A cysteine lies on a helix among isoleucines, a threonine and leucines from the helix nearby, with charged residues around the edges. This patch belongs to the target, an ArnR1-like winged helix-turn-helix domain-containing protein from an unclassified Methanothrix, and the binder is a nanobody. Every structure and every verdict on binding here comes from computation rather than experiment.

The target sequence is MPSRRSRDQLVCIILTICLGEGATKTKIIYDAGLNFNTVKSYLGLLIRKGLIEVVQGDLIRYKTTPKGEKALRCLKELEAIYS

The nanobody starts as QVKLEESGGGSVQTGGSLRLTCAASGRSSSTLNMGWFRQAPGKEREFVSGIMRIVGMRGYADSVKGRFTISRDNAKNTVDLQMNSLKPEDTAIYYCAATDPTKNPFIPELYSYWGQGTQVTVSS

Predicted starting complex, target first:
């Protein structure tokens, strides 16, 4: 199992990529610099937790929800405490 | 165009400390994720540390963990690298670097913007 710190880092990265209008899976893989299976696993988790939503259209996009934005703010505050 | 300017390099003895500063300027430079790399003579450039702008999350190469600290001042649009317990193998040209806002700053291959470098020399 990856460490809590490593999981939080990957969660933070993917939520950041998907801010605003969101991102396609291909863009997430490229910008995160992660392999396909890792991205797929984290997207599944984040969707189940309501931090990312799927936006249907000609291209499927993954968009960080307001709950996901709150998670980013919490991660930022936690990082500031440990710095 | 983004400009990165390093400062704070110099010479110290083993066990000493130095603080490097990188100032970013130019269009949208405040949105960038930033990091530090180094290149010793005859070696390839290697990742030292990176910091995410939005969350402030930090990453370090194993060789510097516990000795180096990266920090960011959003108001000054600067990133510092505090280097403690310096060793001769830390001797290198240190480069400030940056990624586009969405790119993972802990993946060295994703960095697109580079400073000119500042020399750090650690003597015995």
């Amino acid at each position: 199992m990856p460490s809590r710190r490593s999981r939080d880092q990957l969660v933070c990265i993917i939520l950041t990529i998907c801010l605003g209008e969101g991102a396609t899976k291909t863009k997430i893989i490229y910008d995160a610099g992660l392999n396909f299976n890792t991205v797929k696993s984290y997207l599944g988790l984040l969707i189940r937790k309501g931090l990312i939503e799927v936006v249907q259209g000609d291209l499927i996009r993954y968009k960080t929800t307001p709950k996901g934005e709150k998670a980013l703010r919490c991660l930022k505050e936690l990082e500031a405490i440990y710095s | 165009q983004v400009k990165l300017e390093e400062s704070g390099g110099g010479s110290v003895q083993t066990g000493g400390s130095l603080r490097l500063t990188c100032a970013a300027s130019g269009r949208s430079s405040s949105t960038l994720n930033m990091g530090w790399f180094r290149q010793a003579p005859g070696k390839e450039r290697e990742f030292v540390s990176g910091i995410m702008r939005i969350v402030g999350m930090r990453g370090y190469a194993d060789s510097v963990k516990g000795r180096f600290t990266i920090s960011r001042d959003n108001a000054k649009n600067t990133v510092d690298l505090q280097m403690n317990s310096l060793k001769p193998e830390d001797t290198a040209i240190y480069y400030c670097a940056a990624t586009d806002p969405t790119k993972n700053p802990f993946i060295p291959e994703l960095y697109s913007y580079w400073g000119q470098g500042t020399q750090v020399t650690v003597s015995s």

Numbering is sequential along each chain and follows no antibody scheme. In the starting model, the binder's CDR2 loop sets Met52, Val55 and Met57 around that cysteine, target Cys12, while its Arg58 forms a salt bridge with target Glu79. From CDR3, Thr102, Lys103 and Asn104 meet target Asp31, and Phe106 rests on target Gln9 and Ile13. Each variant carries mutations in the binder and is compared with the parent sequence, the best design up to that point.

True or false: threonine in place of Arg58, leucine in place of Thr102 and glutamine in place of Ile107 make a weaker binder? True, it is predicted to be far weaker. The mutations remove the side chains that form a salt bridge with target Glu79, hydrogen-bond to target Asp31 and lean on target Gly33. The variant has no reliable modelled pose, and no single loss can be blamed.

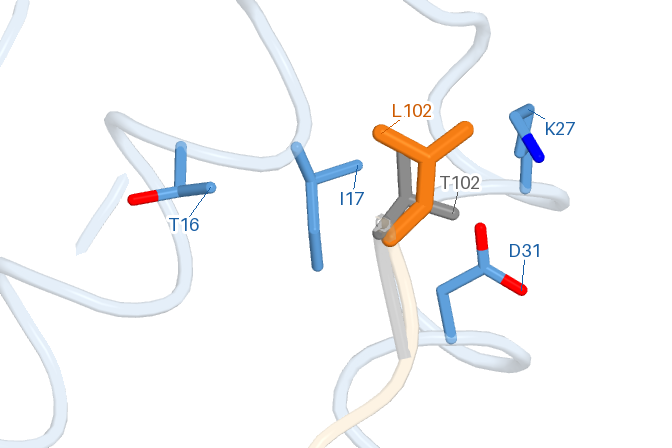
Leucine (orange) in place of Thr102 (gray), laid onto the parent's pose, with target Thr16, Ile17, Lys27 and Asp31 in blue. In every panel, a dashed line is a polar contact in that particular model; the text goes by what most predictions agree on, which may be fewer bonds.

Would serine in place of Gly56 boost affinity for the target? No, predicted affinity drops steeply. Either residue only grazes target Glu79, but other contacts shift: binder Met57 leaves target Asp8 and binder Phe106 leaves target Gln9, although binder Ile54 gains target Thr16. Glycine may allow a backbone shape that residues with side chains find hard to adopt.

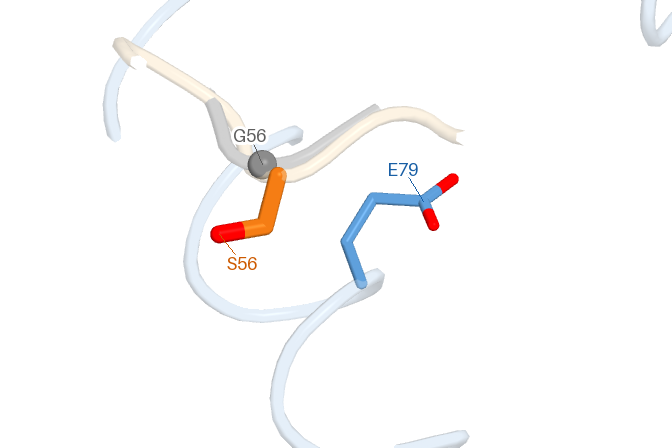
Serine in place of Gly56, with target Glu79.

Do leucine in place of Ile54, serine in place of Asp100 and valine in place of Ile107 disrupt association? No, modelled association improves. Leu54 settles against target Thr16, which isoleucine only brushed. Position 100 has no lasting target contact either way, and the shorter Val107 eases away from target Gly33. The new packing may help, but its share cannot be separated from the others. All three mutations enter the parent sequence.

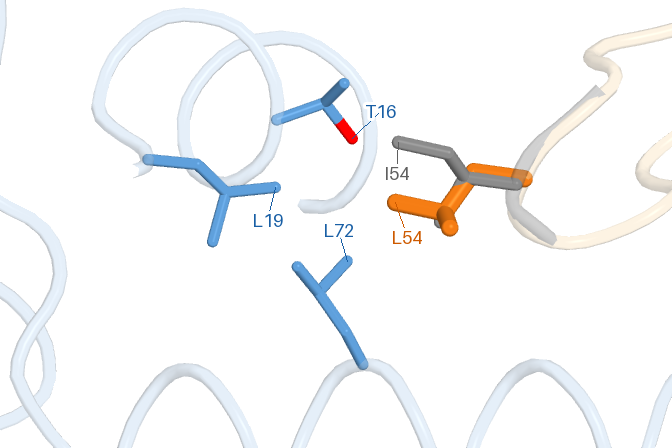
Leucine in place of Ile54, with target Thr16, Leu19 and Leu72.

Is it true that glycine in place of Met52, tryptophan in place of Met57 and tyrosine in place of Thr102 weaken binding? It is, and the predicted loss is large. In the parent, both methionines lie against target Cys12, and Thr102 fits between target Ile17 and Asp31. No dependable pose emerges, so one can only infer that glycine leaves a hollow or that the aromatic rings crowd their neighbours.

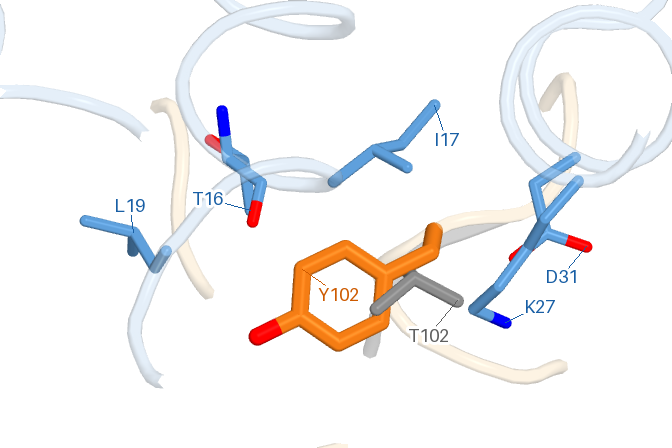
Tyrosine in place of Thr102, laid onto the parent's pose, with target Ile17, Lys27 and Asp31.

True or false: tryptophan in place of Val55 would raise affinity? True, computed affinity goes up. Valine touches target Cys12, Leu75 and Lys76. Tryptophan keeps Cys12 and Lys76, trades Leu75 for Leu72 and adds a hydrogen bond to target Thr16. Its broad ring, with an NH on one edge, seems to suit a greasy surface bordered by a hydroxyl. The gain comes even though binder Arg72 now sits near the like charge of target Lys76. Trp55 is carried forward.

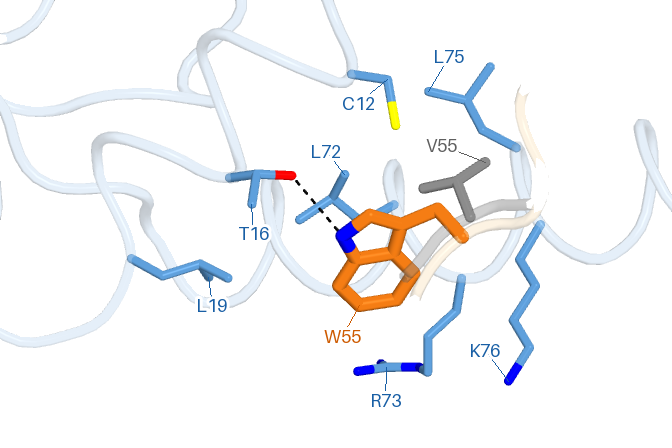
Tryptophan in place of Val55, with target Cys12, Thr16, Leu72, Leu75 and Lys76.

Is association disrupted by glutamate in place of Leu54, lysine in place of Thr102 and tyrosine in place of Phe106? Yes, severely, according to the prediction. In this parent, Leu54 only skims target Lys76, Phe106 rests on target Gln9, and Thr102 bonds to target Asp31. Each new charge might seem to have an opposite charge waiting, yet the variant finds no convincing pose, and the cause stays unresolved.

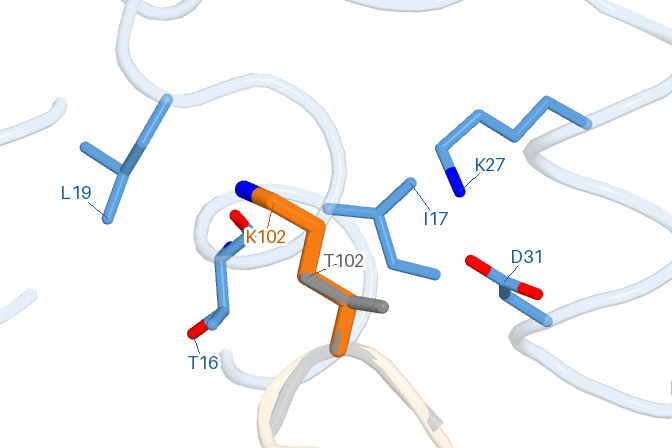
Lysine in place of Thr102, laid onto the parent's pose, with target Ile17, Lys27 and Asp31.

True or false: alanine in place of Thr102, on its own, makes a weaker binder? True, predicted binding is much weaker. Threonine does two jobs, packing against target Ile17 and hydrogen-bonding to target Asp31, whereas alanine scarcely reaches either. This single mutation shows that the position matters in itself, probably because one small side chain offers both a methyl group and a hydroxyl.

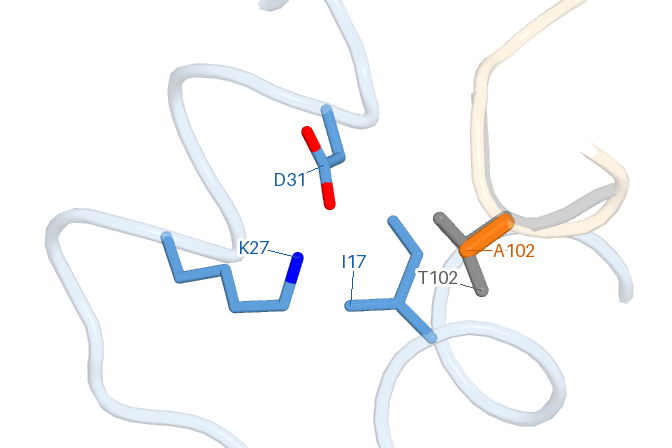
Alanine in place of Thr102, with target Ile17, Lys27 and Asp31.

Would glutamine in place of Arg58 increase affinity? No, expected affinity goes down. Glutamine avoids the like charge of target Arg5, keeps a backbone hydrogen bond to target Gln9 and bonds to target Ser83. However, the salt bridge to target Glu79 disappears, and binder Met57 loses target Asp8. The charge pair appears to be worth more than the relief from repulsion.

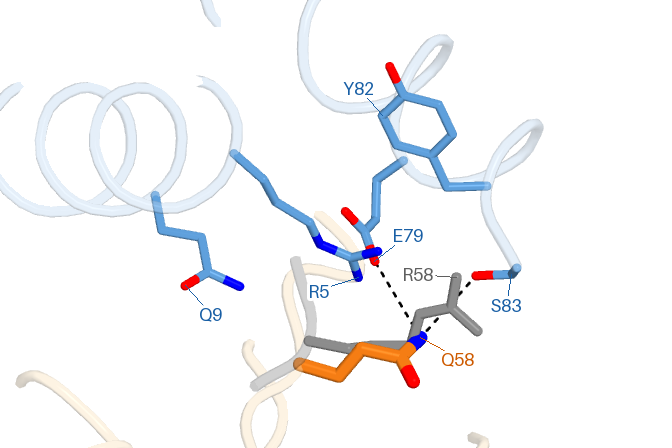
Glutamine in place of Arg58, with target Arg5, Gln9, Glu79 and Ser83.

Does lysine in place of Pro105 disrupt association? Yes, modelled association suffers badly. The proline has no stable contact with the target, and the variant cannot be placed with confidence, so contacts do not explain the result. Proline restricts the backbone, and here it may position its binder neighbours Asn104 and Phe106.

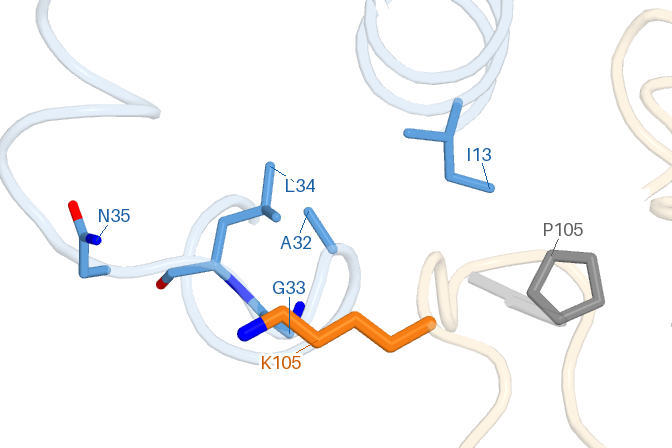
Lysine in place of Pro105, laid onto the parent's pose, with target Ile13, Ala32, Gly33, Leu34 and Asn35.

True or false: threonine in place of Pro101 weakens the binder? True, by a wide predicted margin. Pro101 merely brushes target Thr16, too little to account for the loss, and the variant yields no trustworthy pose. Its ring may stiffen CDR3 so that the adjacent Thr102 faces the target.

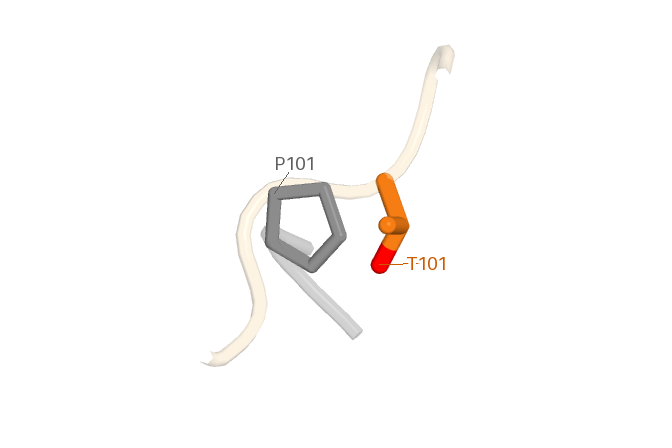
Threonine in place of Pro101, with no target residue close enough to be drawn.

Would lysine in place of Gly56, tyrosine in place of Phe106 and phenylalanine in place of Leu110 boost affinity? No, computed affinity falls sharply. In the parent, Phe106 lies on target Gln9, while Gly56 grazes target Glu79 and Leu110 skims the target from Tyr30 to Gly33. The variant's pose is too uncertain to supply new contacts. Losing the glycine is a plausible cause, given the serine result, but the other mutations may contribute.

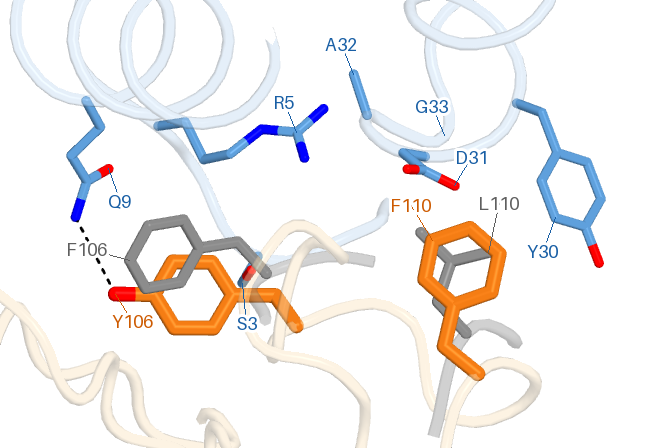
Phenylalanine in place of Leu110 and tyrosine in place of Phe106, with target Arg5, Gln9 and Tyr30 through Gly33.

Does leucine in place of Pro108 disrupt association? No, association is predicted to improve. Neither residue holds a steady contact with the target, so the effect seems indirect. Binder Met57 gains target Leu75, binder Arg58 adds a hydrogen bond to the backbone of target Glu79, and binder Arg72 is no longer close to target Lys76, while binder Val107 loses packing on target Gly33. The nanobody may be seating itself a little differently. Leu108 joins the parent sequence.

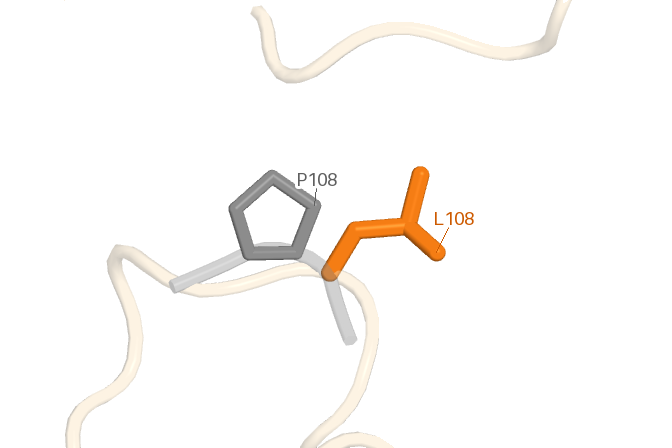
Leucine in place of Pro108, with no target residue close enough to be drawn.

True or false: valine in place of Trp55, glycine in place of Thr102 and arginine in place of Val107 make a weaker binder? True, far weaker in the model. Valine recovers target Leu75 but gives up target Leu72, Arg73 and the bond to Thr16, while glycine hardly meets target Ile17 or Asp31. Arg107 gains a hydrogen bond to the backbone of target Gly33, apparently too little to compensate.

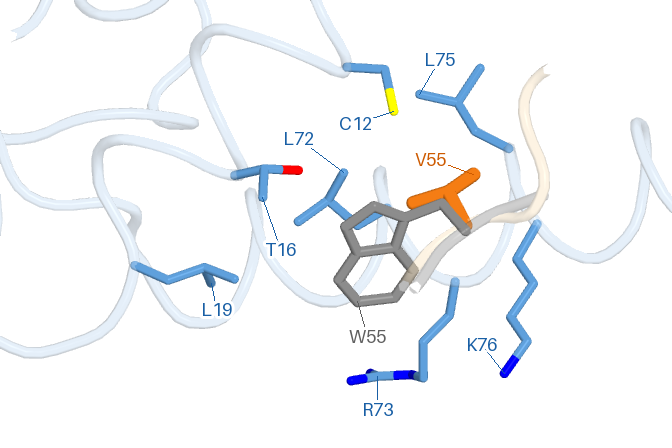
Valine in place of Trp55, with target Cys12, Thr16, Leu72, Arg73, Leu75 and Lys76.

Would glutamate in place of Arg58 raise affinity? No, predicted affinity declines. Arginine engages target Arg5, Gln9, Glu79 and Ser83, and glutamate keeps only the backbone hydrogen bond to Gln9. An acid cannot form the salt bridge with Glu79 and may repel it. Together with the glutamine variant, this suggests a preference for positive charge here.

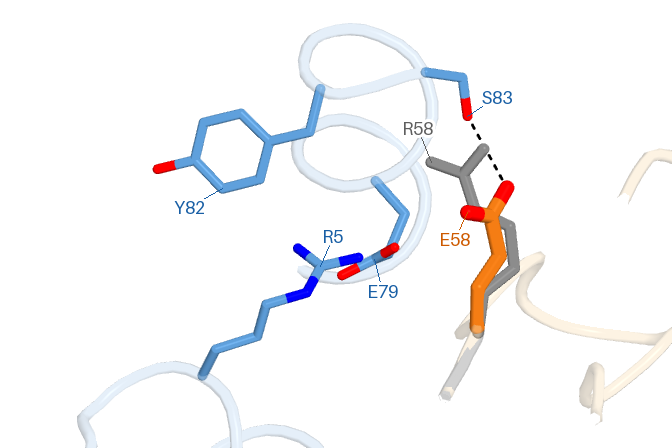
Glutamate in place of Arg58, with target Arg5, Glu79, Tyr82 and Ser83.

Does tyrosine in place of Met57 disrupt association? Yes, the computed disruption is large. Tyrosine keeps methionine's contacts with target Asp8, Gln9, Cys12 and Leu75, adds packing on target Glu79 and bonds to the backbone of Leu75. Binder Trp55 also gains packing on target Thr16. Yet binder Arg58 loses its salt bridge to Glu79 and its hydrogen bond to that residue's backbone. The rigid ring seems to win its contacts at its neighbour's expense.

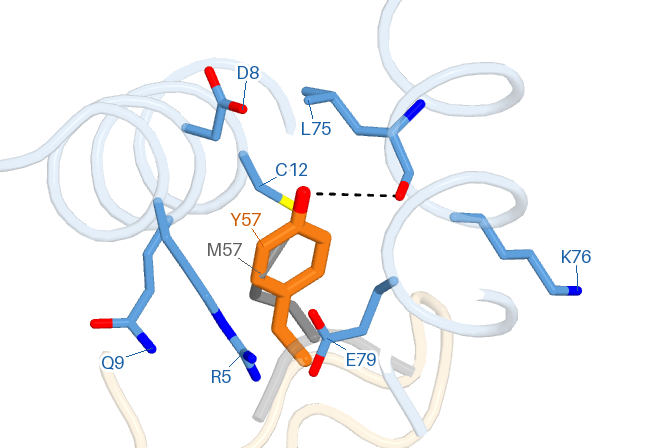
Tyrosine in place of Met57, with target Asp8, Gln9, Cys12, Leu75 and Glu79.

Is it true that leucine in place of Met52, valine in place of Trp55 and glycine in place of Thr102 weaken binding? It is, and greatly so in the prediction. Leu52 keeps target Cys12 but misses Ile13 and Thr16, Val55 forfeits target Leu72, Arg73 and the Thr16 bond, and Gly102 all but releases target Ile17 and Asp31. Binder Met57 and Arg58 also shed contacts, although binder Leu54 regains target Thr16. The cost cannot be divided among the mutations.

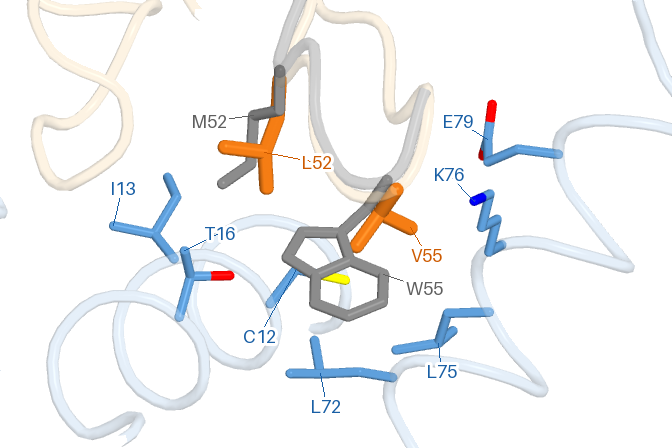
Valine in place of Trp55 and leucine in place of Met52, with target Cys12, Ile13, Thr16, Leu72 and Lys76.

The best design overall carries Leu54, Trp55, Ser100, Val107 and Leu108. It is predicted to bind far better than the starting nanobody, and its interface is modelled with confidence.

Its sequence is QVKLEESGGGSVQTGGSLRLTCAASGRSSSTLNMGWFRQAPGKEREFVSGIMRLWGMRGYADSVKGRFTISRDNAKNTVDLQMNSLKPEDTAIYYCAATSPTKNPFVLELYSYWGQGTQVTVSS

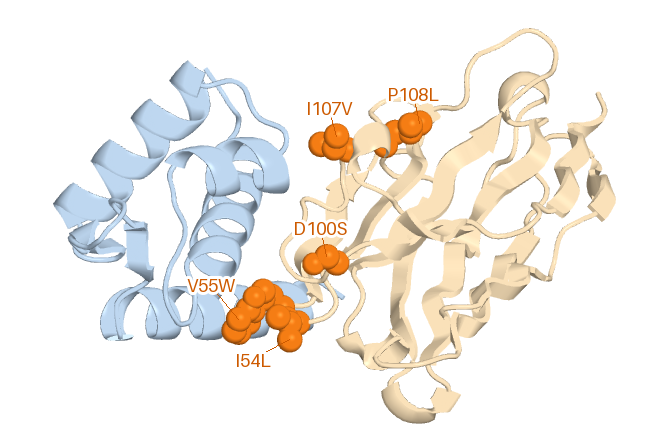
The whole final complex, with the target pale blue, the binder pale orange and the side chains that differ from the start as orange spheres.

What, then, does this target want from a binder? The predictions favor a hydrophobic cover over target Cys12, with flexible methionines at binder positions 52 and 57 and a tryptophan at 55 that reaches target Leu72 and bonds to target Thr16. They favor arginine at 58 to pair with target Glu79, and threonine at 102 to serve both target Ile17 and Asp31. Binder Lys103, Asn104 and Phe106 complete the interface, though none is tested alone.

Among residues that make little contact, the predictions favor keeping binder Gly56, Pro101 and Pro105 and having leucine at 108, probably for the sake of loop shape. They argue against trimming Thr102, against neutralizing or reversing the charge at 58, and against a tyrosine at 57 whose extra contacts come with the loss of the neighbouring salt bridge.